A binder for this site on a TonB family C-terminal domain-containing protein from Flavobacteriaceae has to reconcile several kinds of chemistry. Aromatic and aliphatic side chains lie among lysines, arginines and exposed backbone groups, on a surface built from helix, strand and loop. The problem is to cover the nonpolar parts without stranding the polar groups beside them.

The target sequence is: MLLIGGTVFAQTGVKAEGNTLTTREIAPVWPGCEGSEASKKTCFKQKLVEHLKENYKFPRDAAGKIIRGKAVVSFNIDEEGKVDILKVEGPKKELNEEAKRIILAIPQMKPGERAGKPVPIRYTVPFTF

The binder is a nanobody (VHH), with this starting sequence: ELQLVESGGGLVQAGGSLTVSCAASGRTFSLYILGWSRQAPGKERELVAVIGVSGTTYYADTVKGRFTISRDNAKNTLYLQMNSLKPEDTAMYYCAAREFLGGGREYWGQGTQVTVSG

Residues are numbered sequentially along each chain, not by an antibody scheme. All structures and effects described here are predicted, and none rests on a binding measurement. Each round makes one mutation in the best design so far and is judged against that design.

## Round 1: F100S

The CDR3 mutation F100S is predicted to weaken binding greatly. Binder F100 rests against target L52, K53 and Y56, while its backbone hydrogen-bonds to that of target T128. With serine, the nanobody cannot be placed reliably. Serine could make the same backbone bond, so the missing ring is the likely cause.

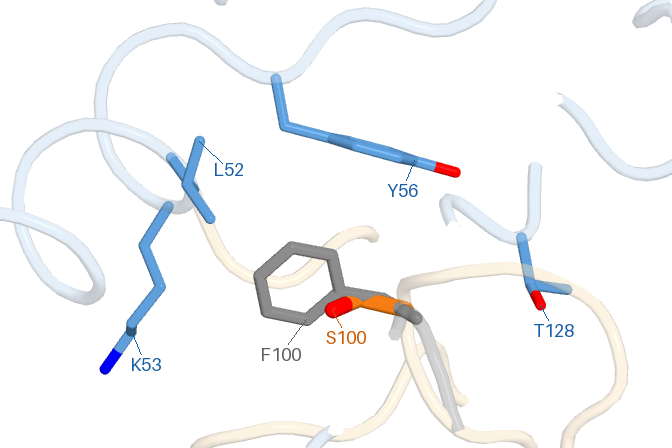
F100S laid onto the earlier design's pose, with the old side chain in gray, the new one in orange and target L52, K53, Y56 and T128 in blue. These views use one predicted model apiece and draw its polar contacts as dashes; the discussion ignores those that don't recur across predictions.

## Round 2: G26Y

G26Y, in CDR1, leaves predicted affinity essentially unchanged. Neither glycine nor tyrosine makes a lasting contact with the target, so the added ring appears to have no partner. Elsewhere, the salt bridge between binder E106 and target R68 disappears without evident cost. The mutation is not kept.

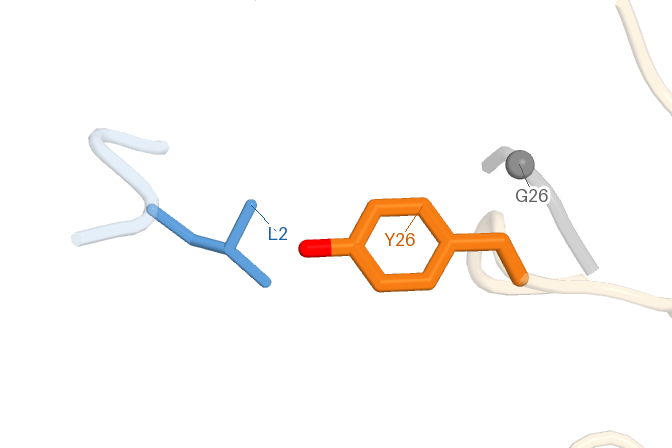
G26Y, shown with target L2.

## Round 3: S30I

Predicted affinity falls steeply with S30I, also in CDR1. Binder S30 only grazes target K53, yet the isoleucine variant has no dependable docked position. So slight a contact does not explain the loss, although a bulky, branched residue might disturb the shape of the loop.

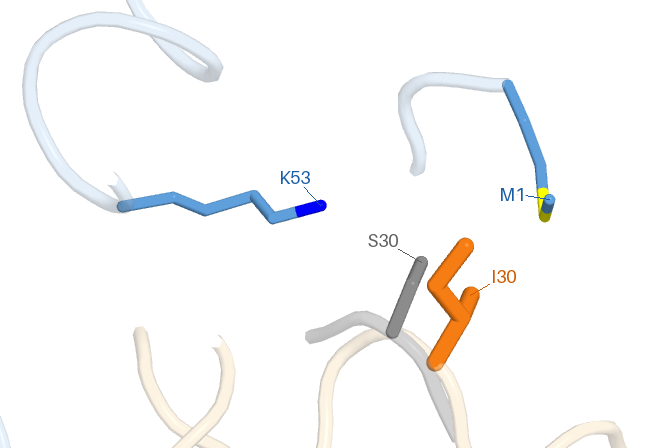
S30I, shown with target M1 and K53.

## Round 4: S54D

For S54D in CDR2, the predicted effect is strongly negative. Binder S54 hydrogen-bonds to the backbone of target Y56, whereas aspartate yields no trustworthy model of the complex. A serine hydroxyl can donate a hydrogen bond and a carboxylate cannot, which may make aspartate a poor neighbour for this backbone. The starting sequence remains the best design so far.

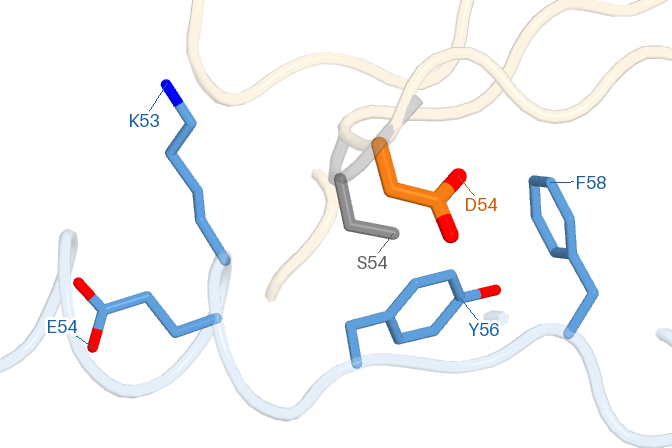
S54D, shown with target K53, E54, Y56 and F58.

## Round 5: V53P

V53P, in CDR2, is predicted to strengthen binding and is carried forward. Valine lies against target K53 and Y56, and proline retains only K53. Binder S54 switches its hydrogen bond from the backbone of target Y56 to that of K53, and binder R98 comes to lie against target R68. Binder I33 and Y58 lose touch with target F129 and K65, respectively. These exchanges do not clearly explain the gain; proline may help by holding the loop in a suitable shape.

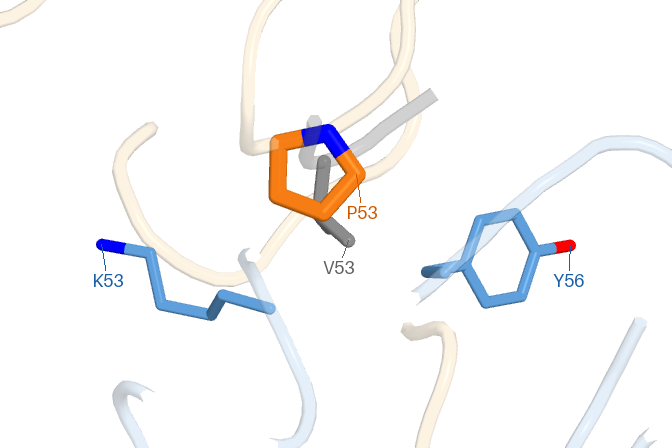
V53P, shown with target K53 and Y56.

## Round 6: G104D

Predicted affinity rises with the CDR3 mutation G104D. Glycine merely brushes target T128, whereas aspartate forms a salt bridge with target K70, a charge pairing that plausibly accounts for the gain. Binder I33, P53 and R98 also settle against target F129, Y56 and T128, respectively, while hydrogen bonds from binder R98 to target F129 and from binder G102 to target T128 are lost. The best design so far now carries V53P and G104D.

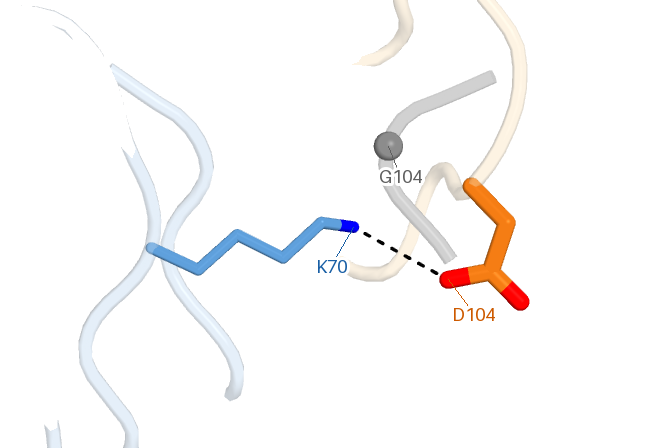
G104D and target K70, with the old binder laid onto the new pose.

## Round 7: G102P

G102P is predicted to diminish binding severely. Binder G102, in CDR3, makes a backbone-to-backbone hydrogen bond with target P126 on a strand, and the proline variant finds no well-defined binding mode. Proline has no amide hydrogen to donate and restricts backbone angles, either of which could prevent this pairing.

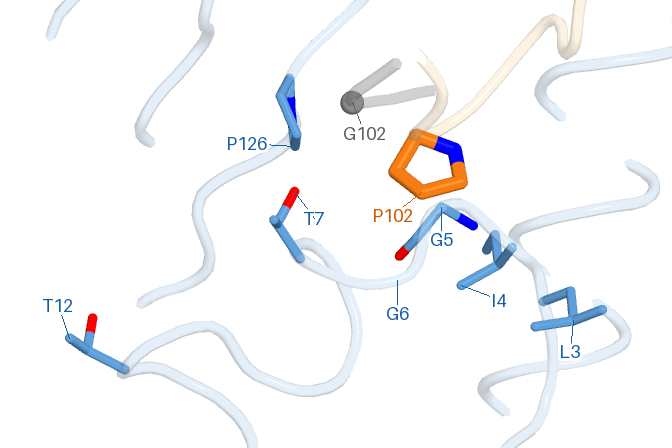
G102P, shown with target L3 through T7, T12 and P126.

## Round 8: R98L

R98L, in CDR3, brings a large fall in predicted affinity. Binder R98 sits close to the like charge of target R68, but it also lies against target T128. Leucine removes the apparent repulsion, yet the complex can no longer be modelled with confidence. Arginine's reach or polarity may support the loop in a way that outweighs its awkward charge.

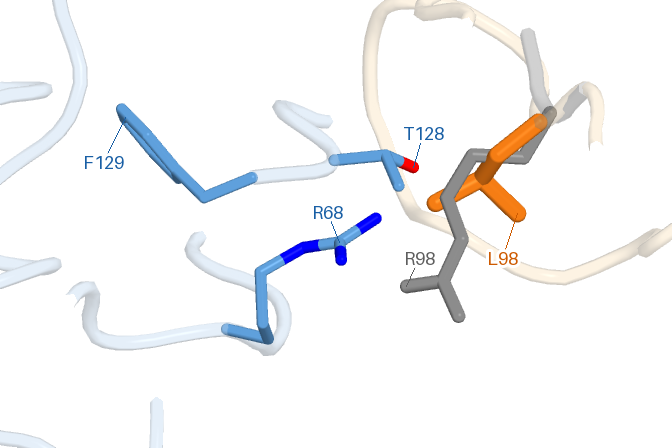
R98L laid onto the earlier design's pose, with target R68, T128 and F129.

## Round 9: L101V

The predicted effect of L101V in CDR3 is heavily negative. Leucine nestles among target T12, V14, L52 and F127. Valine keeps T12 and meets target P126, but is apparently too short to reach the other nonpolar side chains. A regained hydrogen bond from binder R98 to the backbone of target F129 does not compensate.

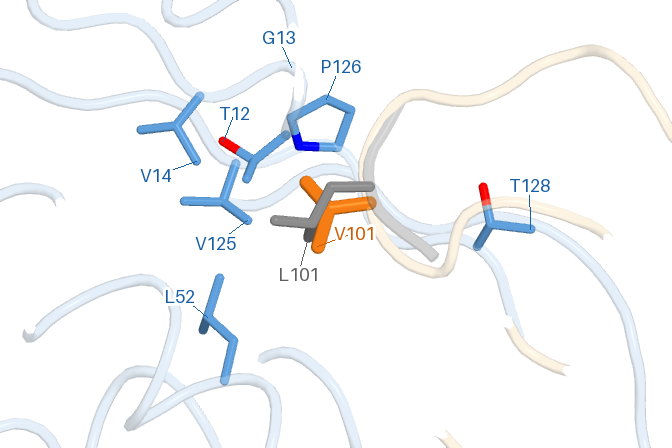
L101V, shown with target residues including T12, V14, L52 and P126.

## Round 10: Y58W

With Y58W in CDR2, predicted affinity holds about level. Both rings lie against target R60 and I66, and tryptophan adds a hydrogen bond to the backbone of target G64. The backbone of binder T57 bonds to target R60 and binder R98 to the backbone of target F129, but binder E106 loses its salt bridge with target R68. Gains and losses may cancel, and tyrosine is retained.

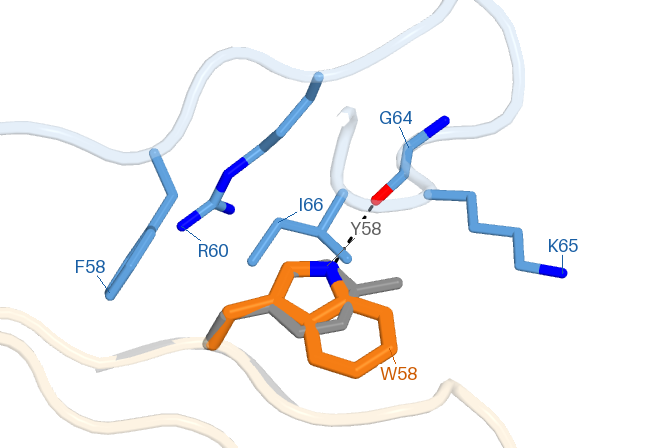
Y58W, shown with target F58, R60, G64, K65 and I66.

## Round 11: G102L

G102L in CDR3 is predicted to weaken binding sharply. The backbone hydrogen bond to target P126 gives way to a glancing contact, and binder I33, P53 and R98 come away from target F129, Y56 and T128, respectively. Unlike proline, leucine keeps its amide hydrogen, so the two results together suggest a need for glycine's small size or backbone freedom.

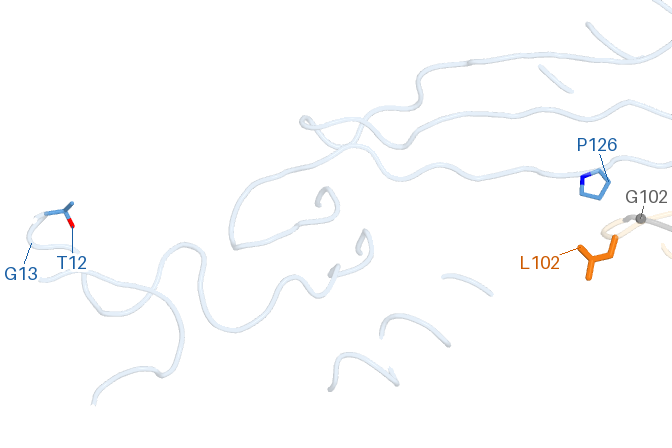
G102L, shown with target T12, G13 and P126.

## Round 12: L101T

Predicted affinity falls a long way with L101T in CDR3. Threonine gives up leucine's close fit and only skims target V125 through T128. Binder R98 gains a hydrogen bond to target F129 and binder D104 presses against target K70, while binder E106 loses its salt bridge. Threonine is shaped like valine and probably shares its lack of reach, with a hydroxyl ill suited to a nonpolar patch.

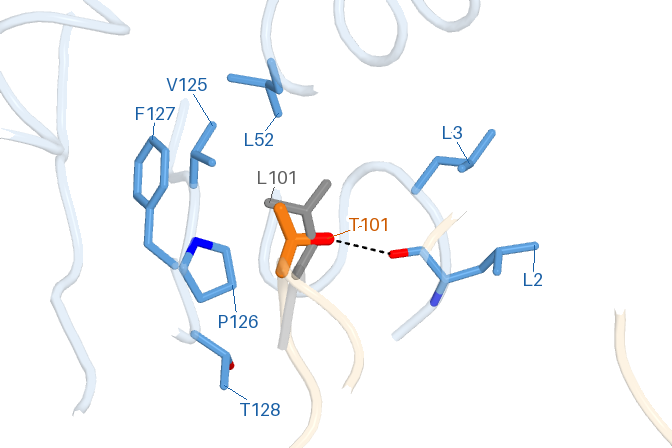
L101T, shown with target residues including L52 and V125 through T128.

## Round 13: S54Y

The CDR2 mutation S54Y is predicted to diminish binding. Tyrosine lies against target K53 and E54 but forfeits serine's hydrogen bond to the K53 backbone; elsewhere, binder R98 bonds to the backbone of target F129. Taken with the aspartate result, this suggests that the position favors a small donor able to sit close to the target's main chain.

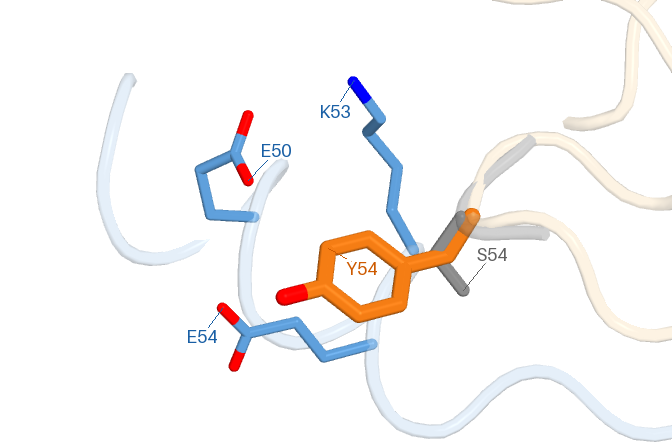
S54Y, shown with target E50, K53 and E54.

## Round 14: P53Q

P53Q, in CDR2, has a strongly negative predicted effect. Glutamine still meets target K53 but not Y56, and neighbouring binder S54 loses its hydrogen bond to the target backbone. A long, flexible, polar side chain probably supports this loop less well than compact, nonpolar proline or valine.

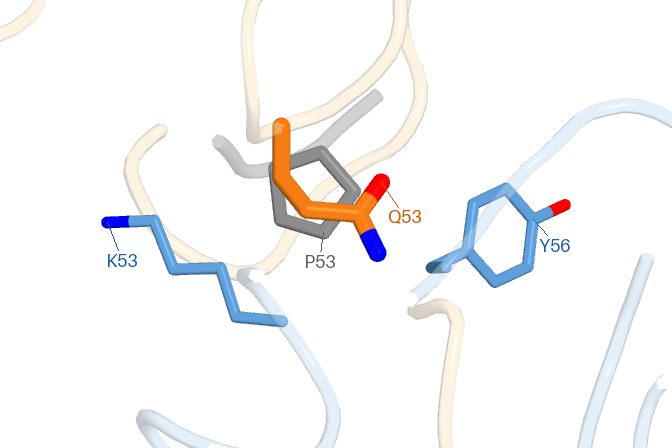
P53Q, shown with target K53 and Y56.

## Round 15: L101S

Binding is predicted to weaken drastically with L101S in CDR3. Where leucine spans target T12, V14, L52 and F127, serine leaves the nanobody without a reliable placement. This agrees with the valine and threonine variants: the patch seems to require a side chain both long and hydrophobic enough to cover it.

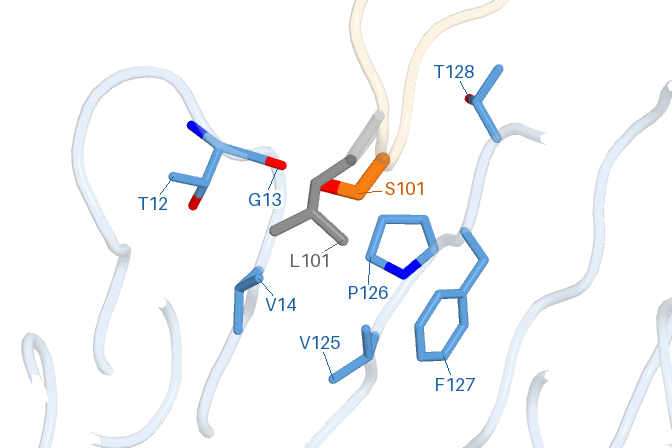
L101S laid onto the earlier design's pose, with target T12 through V14 and V125 through T128.

## Round 16: G103R

Predicted affinity falls with G103R in CDR3. The glycine backbone hydrogen-bonds to target K70, whereas arginine loses that bond and makes only a faint contact with target T128. Binder R98 also comes away from T128. Added bulk, or a positive charge near the target lysine, may displace the loop.

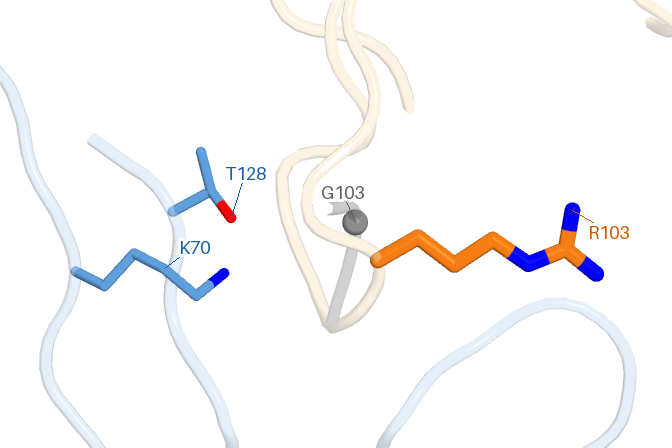
G103R, shown with target K70 and T128.

## The best design

The best design overall carries V53P and G104D and is predicted to bind far more strongly than the starting nanobody, with a confidently modelled interface.

Its sequence is: ELQLVESGGGLVQAGGSLTVSCAASGRTFSLYILGWSRQAPGKERELVAVIGPSGTTYYADTVKGRFTISRDNAKNTLYLQMNSLKPEDTAMYYCAAREFLGGDREYWGQGTQVTVSG

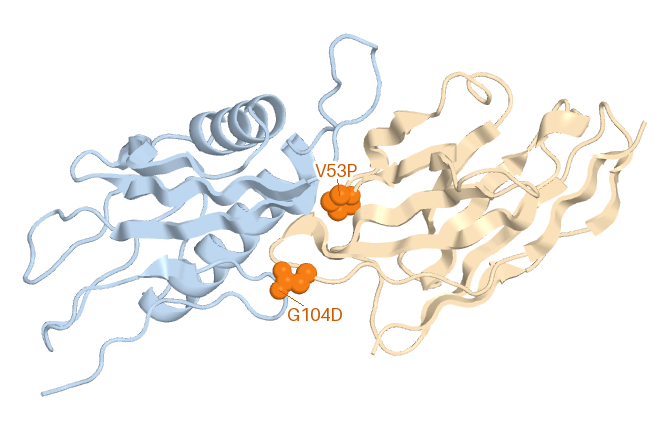
The whole final complex, with the target in pale blue, the binder in pale orange and the side chains changed by V53P and G104D as orange spheres.

## What this target wants from a binder

The predictions favor a CDR3 that combines hydrophobic anchors with backbone pairing. Binder F100 supplies a ring for target L52, K53 and Y56, and binder L101 has the reach to cover target V14, L52 and F127. Glycines at binder positions 102 and 103 appear to let the main chain bond to target P126 and K70, while aspartate at 104 answers the charge of K70. Arginine is preferred to leucine at binder position 98, despite the nearby target R68.

In CDR2, the models favor a compact, rigid proline at 53, a small hydroxyl donor at 54 and an aromatic ring at 58, where tyrosine and tryptophan fare alike. Binder I33 and V50 provide nonpolar cover around target F58, though neither is varied here.

The predictions argue against shrinking the anchors, replacing G102 or G103 with larger residues, or giving the binder glutamine at 53, aspartate or tyrosine at 54, or isoleucine at 30. Extra contacts alone are not enough to raise predicted affinity, and a residue with little direct contact is not necessarily free to change.